# Fitting a minibinder to ribosomal protein S20

How does a small protein cover a long helical surface where oily and aromatic side chains lie among polar and charged ones? That is the problem posed by this site on bacterial 30S ribosomal protein S20. Nothing here is measured: structures and binding outcomes alike are computed.

Target sequence: MNADIKKAAGALKTIWSYSQIFTFNTLRRALILGRYTLICGQQQRLRRAQRRLGGAVLQSLEKGEVNPMLTEAVKDALEKAKAIKAGKDKHYQTINTLREKIRTACASVASGQ

Starting three-helix binder: SELEKIAEKYNKKFDKKSEEVIKRIEKSGLKGAEEQIEKFVMGLQKEMAREIAESVAKELSPAEAAILKKYFLSPFQ

Backbone model:
């Protein structure tokens, strides 16, 4: 194999390695975008749940409740808001994991250069 | 994981097929080598991307799968 053929073979292996890393990082970025769209929807649901919680507190106070947090209506509204927030926070945790995988893949390429 | 298995499958497929590509380039005296390399790598990359998308989409809701197909596969069209 002459020098020009050896150079072509080396370039082929290098291009394939970067191509595979690009493909997996593109997947990770697409998944991150998907999680952000889910978070947007959950943020709207969370805002509505928080308003319902505030309404339940005000209604309890109008009825003369000393501690609205002990009422069933407020407890139910709080648990709904907590559940939505927990789901949203889990999406952020997944995003952070995906970002770390992208960073690690990029770092291993840079160190191999 | 399933993604690691796909990556290893395509690494092996690359190793086998790349030897054939290099032999063709050697016979042609390097004429069109850059184009042959580009076509080979991009073709194999598209195959791997499709398999990845199919594997991941099985675990996604229809809405998530639609987002994946739109944003992941677009660069490999």
């Amino acid at each position: 194999m002459n020098a020009d053929i050896k150079k072509a073979a080396g370039a082929l292996k290098t291009i394939w390695s970067y191509s595979q890393i690009f493909t997996f990082n593109t997947l990770r970025r697409a998944l991150i975008l998907g999680r952000y769209t889910l978070i947007c929807g959950q943020q709207q649901r969370l805002r509505r749940a928080q308003r319902r919680l505030g309404g339940a507190v005000l209604q309890s106070l109008e009825k003369g409740e000393v501690n609205p947090m002990l009422t069933e209506a407020v407890k139910d509204a709080l648990e709904k808001a907590k559940a939505i927030k927990a789901g949203k926070d889990k999406h952020y945790q997944t995003i952070n994991t995906l970002r770390e995988k992208i960073r690690t893949a990029c770092a291993s390429v840079a160190s191999g250069q | 994981s399933e993604l690691e298995k796909i990556a290893e499958k395509y690494n092996k497929k690359f190793d086998k097929k790349s030897e054939e590509v290099i032999k063709r380039i050697e016979k042609s005296g390097l004429k069109g080598a850059e184009e042959q390399i580009e076509k080979f790598v991009m073709g194999l990359q598209k195959e791997m991307a499709r398999e990845i998308a199919e594997s991941v989409a099985k675990e996604l809701s229809p809405a998530e799968a639609a987002i994946l197909k739109k944003y992941f596969l677009s660069p490999f069209q």

Each mutant is built from, and compared with, the best design so far, called the incumbent.

## 1. Leucine in place of Ile52

Would you expect leucine in place of Ile52, in binder helix 2, to destabilise the complex? No, the complex is predicted to be far more stable, and this mutant becomes the incumbent.

Isoleucine touches target Phe24 and Leu27, while leucine keeps only Phe24. Binder Leu60, Glu64 and Ile67 gain contacts with target Leu31, Gly34 and Leu33, although contacts with target Ala30 and Thr26 are lost. Moving the side chain's branch may let the surrounding interface settle better.

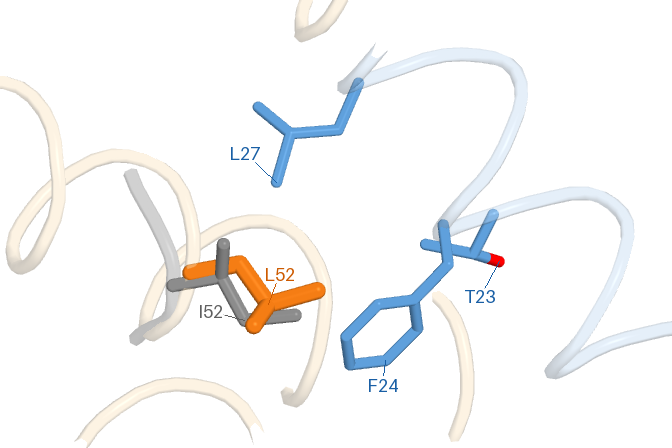
Leucine (orange) in place of Ile52 (gray), with target Thr23, Phe24 and Leu27 in blue. Each close-up shows one of several predicted models, with close polar atoms joined by dashes; only those that persist from model to model count as bonds in the text.

## 2. Leucine in place of Ile67

Does leucine in place of Ile67, in helix 3, outperform the incumbent? No, the two are predicted to bind alike.

Both side chains meet target Gly34 and Thr37, and leucine trades target Leu33 for Leu38. One nonpolar contact apparently substitutes for another. Ile67 stays.

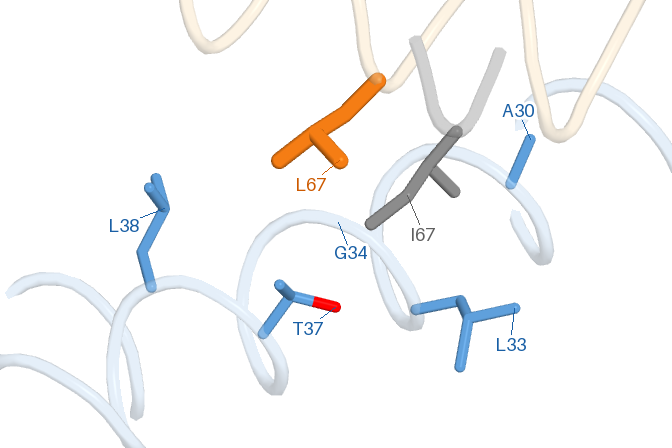
Leucine in place of Ile67, beside target Leu33, Gly34, Thr37 and Leu38.

## 3. Asparagine in place of Glu64

Does asparagine in place of Glu64, in helix 3, sacrifice binding strength? Yes, predicted strength falls sharply, so Glu64 stays.

Glutamate forms a salt bridge with target Arg35 and rests against Gly34 and Leu38. The shorter, neutral asparagine merely grazes target Thr37, and binder Leu60 and Ile67 lose contacts too. The charge pair probably anchors this end of the interface.

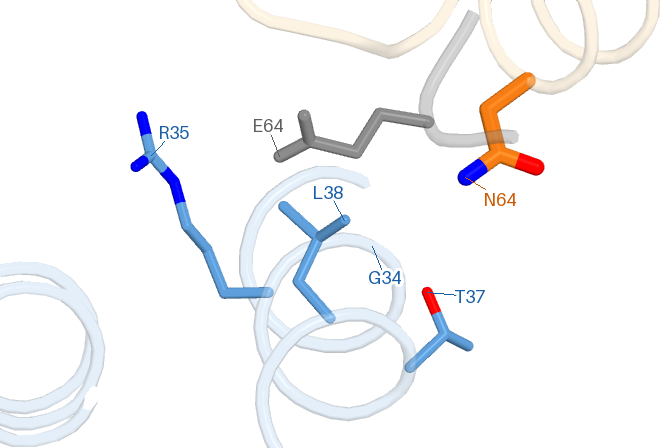
Asparagine in place of Glu64, near target Gly34, Arg35, Thr37 and Leu38.

## 4. Glutamate in place of Met48

Suppose you could order the mutant with glutamate in place of Met48, in helix 2: would it bind better or worse? Far worse, by prediction, and it is set aside.

Methionine lies among target Trp16, Gln20, Thr23 and Phe24. The mutant cannot be placed reliably on the target, so its contacts are unknown. Burying a charge between aromatic rings is a likely cost.

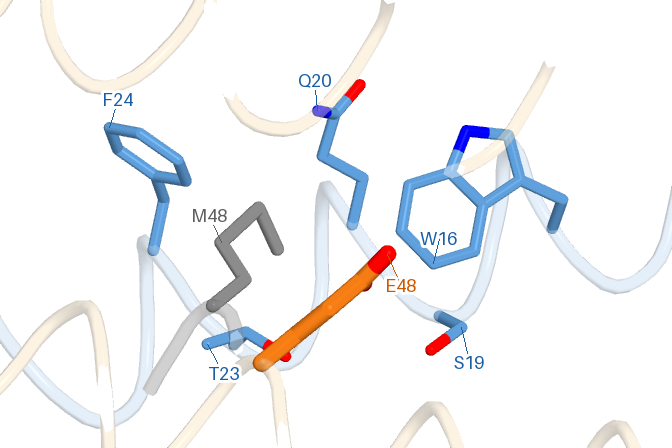
Glutamate in place of Met48, overlaid on the incumbent's pose near target Trp16, Gln20, Thr23 and Phe24.

## 5. Tyrosine in place of Val41

Would you expect tyrosine in place of Val41, in helix 2, to destabilise the complex? Yes, modelled stability drops, and valine is retained.

Valine touches target Ile15. Tyrosine also reaches target Leu12 and Trp16 and hydrogen-bonds to their backbone, while binder Asp15 pairs with target Lys13. However, binder Tyr10 leaves target Trp16, and binder Leu30 leaves target Asp4 and Ile5. The bulky ring may win its contacts at the expense of the wider fit.

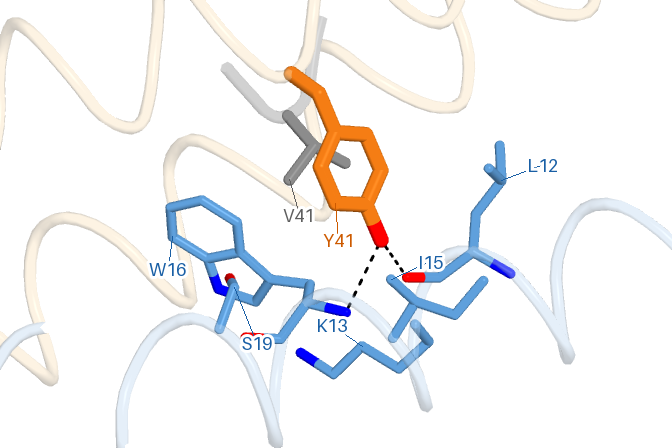
Tyrosine in place of Val41, beside target Leu12, Ile15 and Trp16.

## 6. Glutamine in place of Glu64

Does glutamine in place of Glu64 outperform the incumbent? No, it is predicted to underperform by a wide margin and is dropped.

Glutamine has glutamate's reach but cannot form the salt bridge to target Arg35. No dependable bound arrangement emerges, which suggests that the charge itself matters at this helix 3 position.

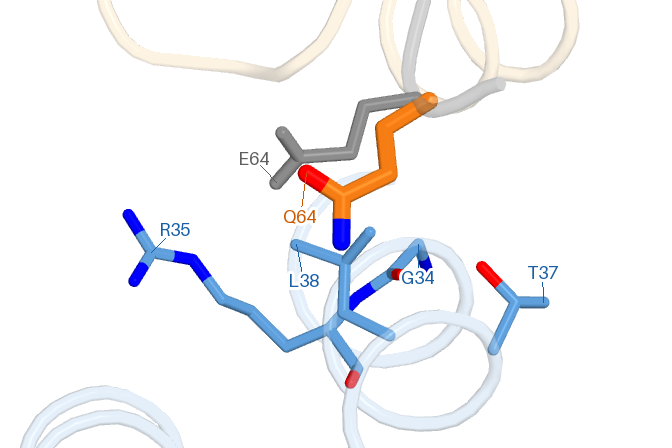
Glutamine in place of Glu64, overlaid on the incumbent's pose near target Gly34, Arg35 and Leu38.

## 7. Lysine in place of Leu68

Does lysine in place of Leu68, in helix 3, sacrifice binding strength? Yes, the computed loss is large, and the incumbent stands.

Leucine only brushes target Leu27, Ala30 and Leu31, and lysine finds no lasting partner. Binder Glu64 loses its packing against target Gly34 and Leu38, and new contacts, including a salt bridge from binder Glu4 to target Lys101, do not compensate. A long, charged side chain may be hard to accommodate beside this nonpolar patch.

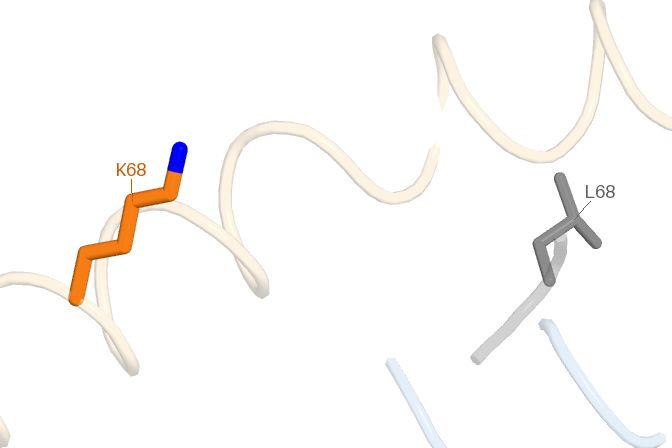
Lysine in place of Leu68, with the incumbent overlaid on the mutant's pose and no target residue near enough to draw.

## 8. Lysine in place of Leu30

If you ordered lysine in place of Leu30, in the loop after helix 1, would binding be better or worse? Better: predicted binding improves, and this mutant becomes the incumbent.

Leucine touches target Asp4 and Ile5, whereas lysine holds no consistent contact. Elsewhere, binder Gln45 gains packing against target Trp16 and Ser19, and binder Leu52 reaches target Leu27, but other contacts disappear. These exchanges do not clearly explain the gain. Lysine may simply suit an exposed loop near an acidic target residue.

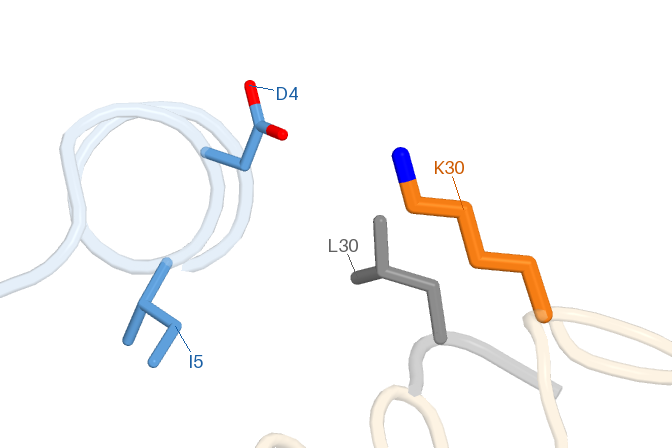
Lysine in place of Leu30, near target Asp4 and Ile5.

## 9. Proline in place of Glu64

Would you expect proline in place of Glu64 to destabilise the complex? Yes, the complex is predicted to be much less stable, so glutamate remains.

The mutant's position on the target is uncertain. Proline removes the charge that pairs with target Arg35, as both amides do, and its ring may also distort binder helix 3.

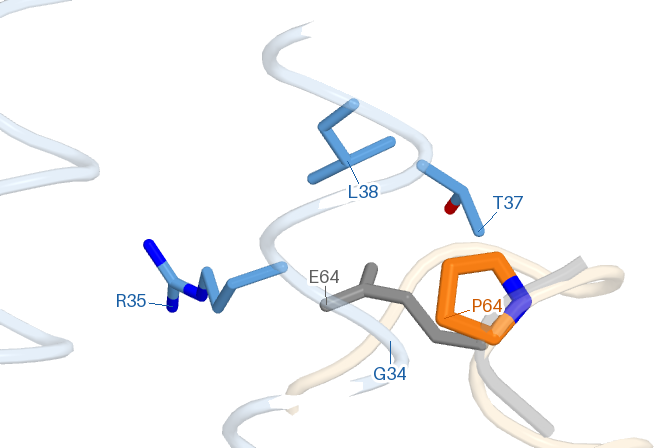
Proline in place of Glu64, overlaid on the incumbent's pose near target Gly34, Arg35 and Leu38.

## 10. Arginine in place of Gln45

Does arginine in place of Gln45, in helix 2, outperform the incumbent? No, their modelled binding is similar, and glutamine stays.

Arginine gives up glutamine's packing against target Trp16 and Gln20 but preserves the hydrogen bonds to Ser19 and Thr23. Either side chain seems able to serve these hydroxyl groups.

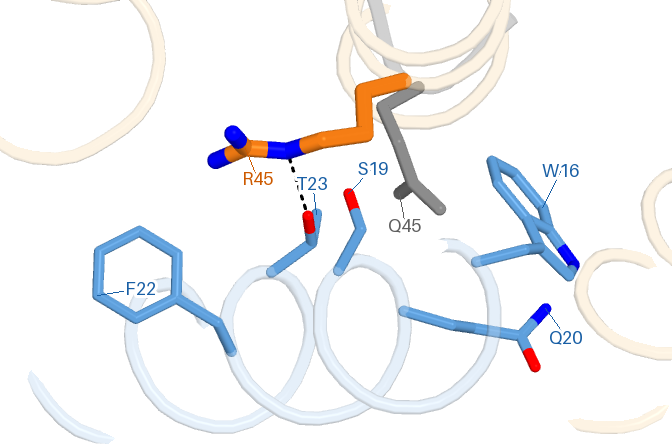
Arginine in place of Gln45, beside target Trp16, Ser19, Gln20 and Thr23.

## 11. Serine in place of Leu68

Does serine in place of Leu68 sacrifice binding strength? No, predicted strength is preserved, though without a gain the mutation is not carried forward.

Where leucine makes glancing contacts, serine sits against target Ala30 and hydrogen-bonds to its backbone. Binder Tyr71 also picks up target Arg29 and Ala30. Since a small polar residue is tolerated, lysine's penalty here probably reflects its charge or length.

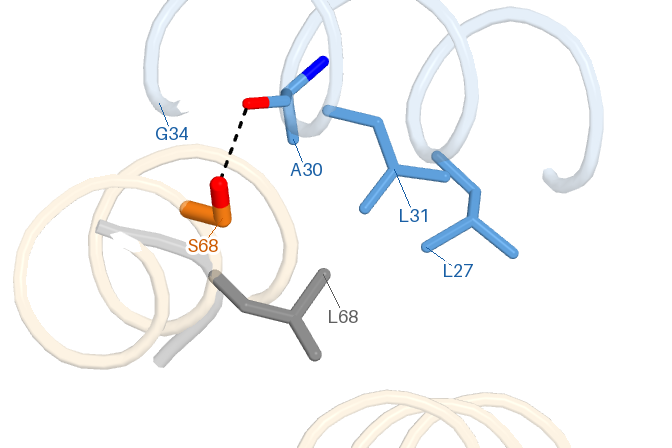
Serine in place of Leu68, near target Leu27, Ala30 and Leu31.

## 12. Arginine in place of Phe14

You are weighing an order for arginine in place of Phe14, in helix 1: does it bind better or worse? Neither, according to the prediction, so Phe14 is kept.

Phenylalanine contacts target Leu12, Lys13 and Trp16, and arginine retains Leu12 and Trp16. Its long chain and flat tip plausibly replace much of the ring's surface.

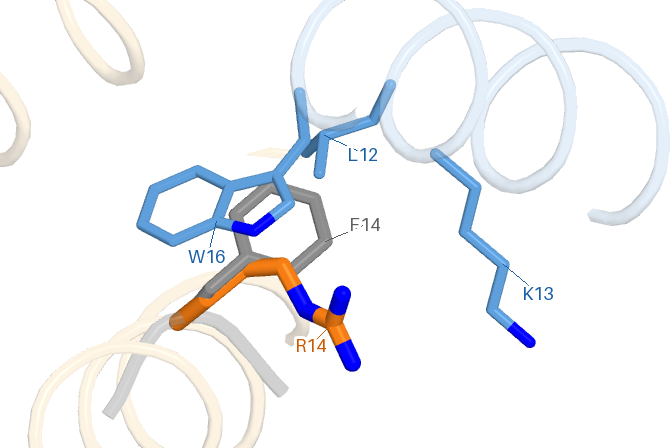
Arginine in place of Phe14, beside target Leu12, Lys13 and Trp16.

## 13. Lysine in place of Asn11

Would you expect lysine in place of Asn11, in helix 1, to destabilise the complex? No, computed stability is about the same, and the incumbent is unchanged.

Asparagine hydrogen-bonds to target Trp16, while lysine lies against that residue instead. This particular hydrogen bond appears replaceable.

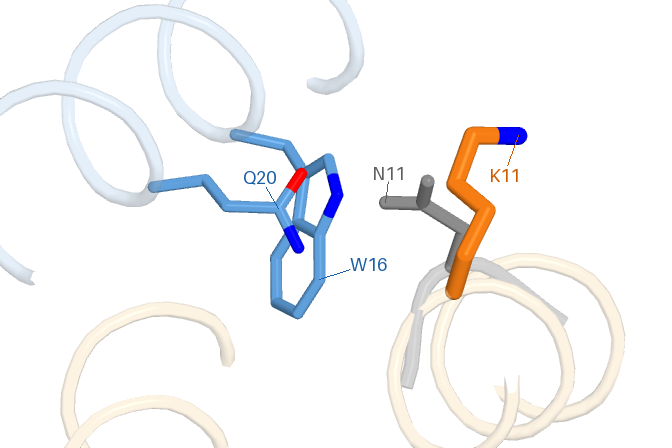
Lysine in place of Asn11, near target Trp16 and Gln20.

## 14. Glutamate in place of Ile22

Does glutamate in place of Ile22, in helix 1, outperform the incumbent? No, it is predicted to bind far more weakly and is discarded.

Isoleucine covers target Ala8, Ala9 and Leu12. With glutamate the binder shifts, and the new side chain meets target Tyr36. Binder Tyr10, Glu26 and Phe40 lose target Trp16, Ile5 and Leu12, respectively. The nonpolar patch probably offers a carboxylate nothing in return for shedding water.

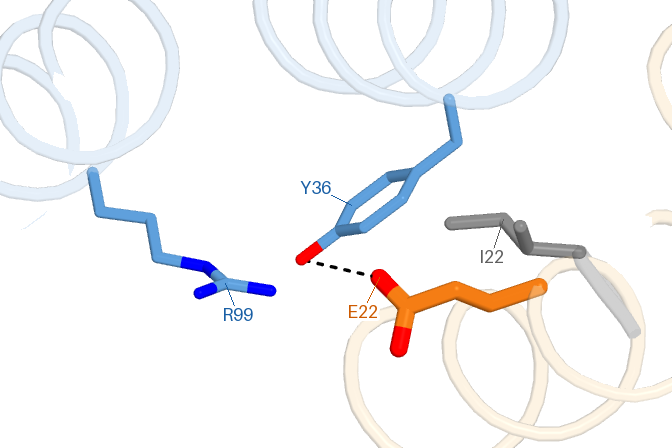
Glutamate in place of Ile22, with the incumbent overlaid on the mutant's pose near target Tyr36 and Arg99.

## 15. Leucine in place of Ile22

Does leucine in place of Ile22 sacrifice binding strength? No, strength is expected to hold level, and isoleucine stays.

Leucine covers the same target residues, Ala8, Ala9 and Leu12. Set beside the glutamate result, this suggests that nonpolar character matters more here than exact branching.

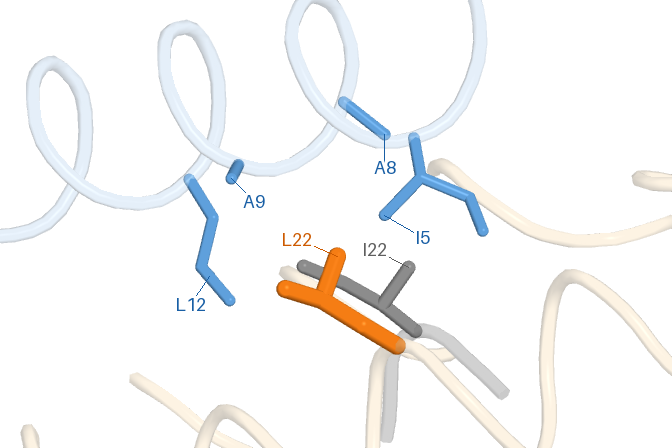
Leucine in place of Ile22, beside target Ile5, Ala8, Ala9 and Leu12.

## 16. Proline in place of Leu44

Would ordering proline in place of Leu44, in helix 2, get you a better or worse binder? A far worse one is predicted, so leucine is retained.

Leucine rests on target Trp16, and the mutant yields no trustworthy placement. Proline lacks the backbone hydrogen that a helix needs, so it may disrupt helix 2 as well as remove that packing.

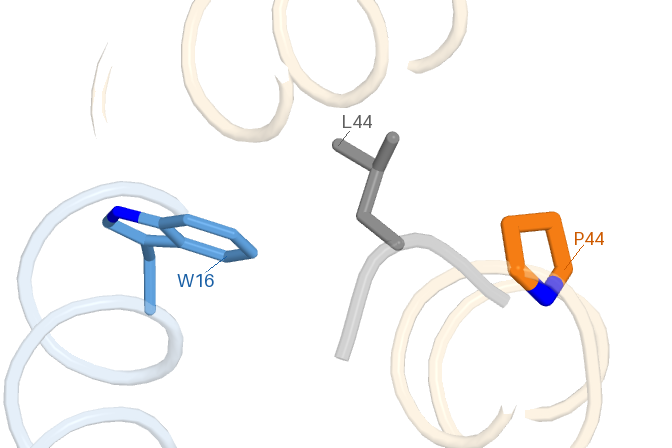
Proline in place of Leu44, overlaid on the incumbent's pose beside target Trp16.

## What the predictions favor

The best design overall carries leucine in place of Ile52 and lysine in place of Leu30, and is predicted to bind far better than the start.

Its sequence: SELEKIAEKYNKKFDKKSEEVIKRIEKSGKKGAEEQIEKFVMGLQKEMARELAESVAKELSPAEAAILKKYFLSPFQ

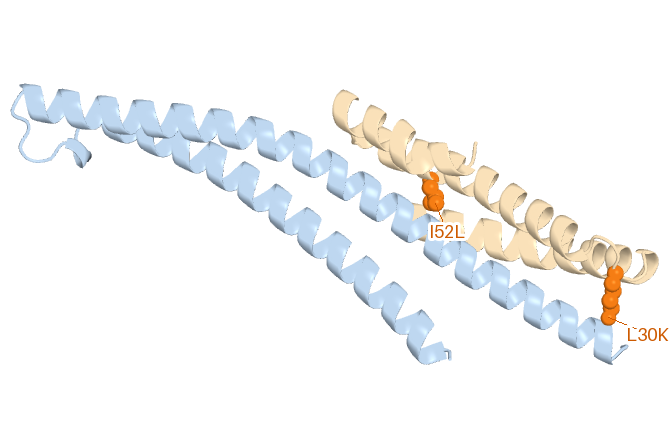
The final complex, with the target pale blue, the binder pale orange, and binder Lys30 and Leu52 as orange spheres.

The predictions favor a nonpolar strip along the target's helical face. Binder Ile22, Ile37 and Phe40 gather around target Leu12, and binder Tyr10, Phe14 and Leu44 around target Trp16. Binder Met48, Leu52 and Phe72 cover the stretch from target Thr23 to Leu27. Leucine is strongly preferred to isoleucine at binder position 52, while either serves at 22 and 67.

Among polar residues, they favor glutamate at binder position 64 opposite target Arg35, a hydrogen-bonding side chain at 45 for target Ser19 and Thr23, and lysine over leucine in the loop at 30. The binder also tolerates lysine at 11, arginine at 14 and serine at 68.

They argue against a negative charge at binder positions 22 or 48, losing the charge at 64, lysine at 68, a bulky tyrosine at 41, and proline at helical positions 44 or 64.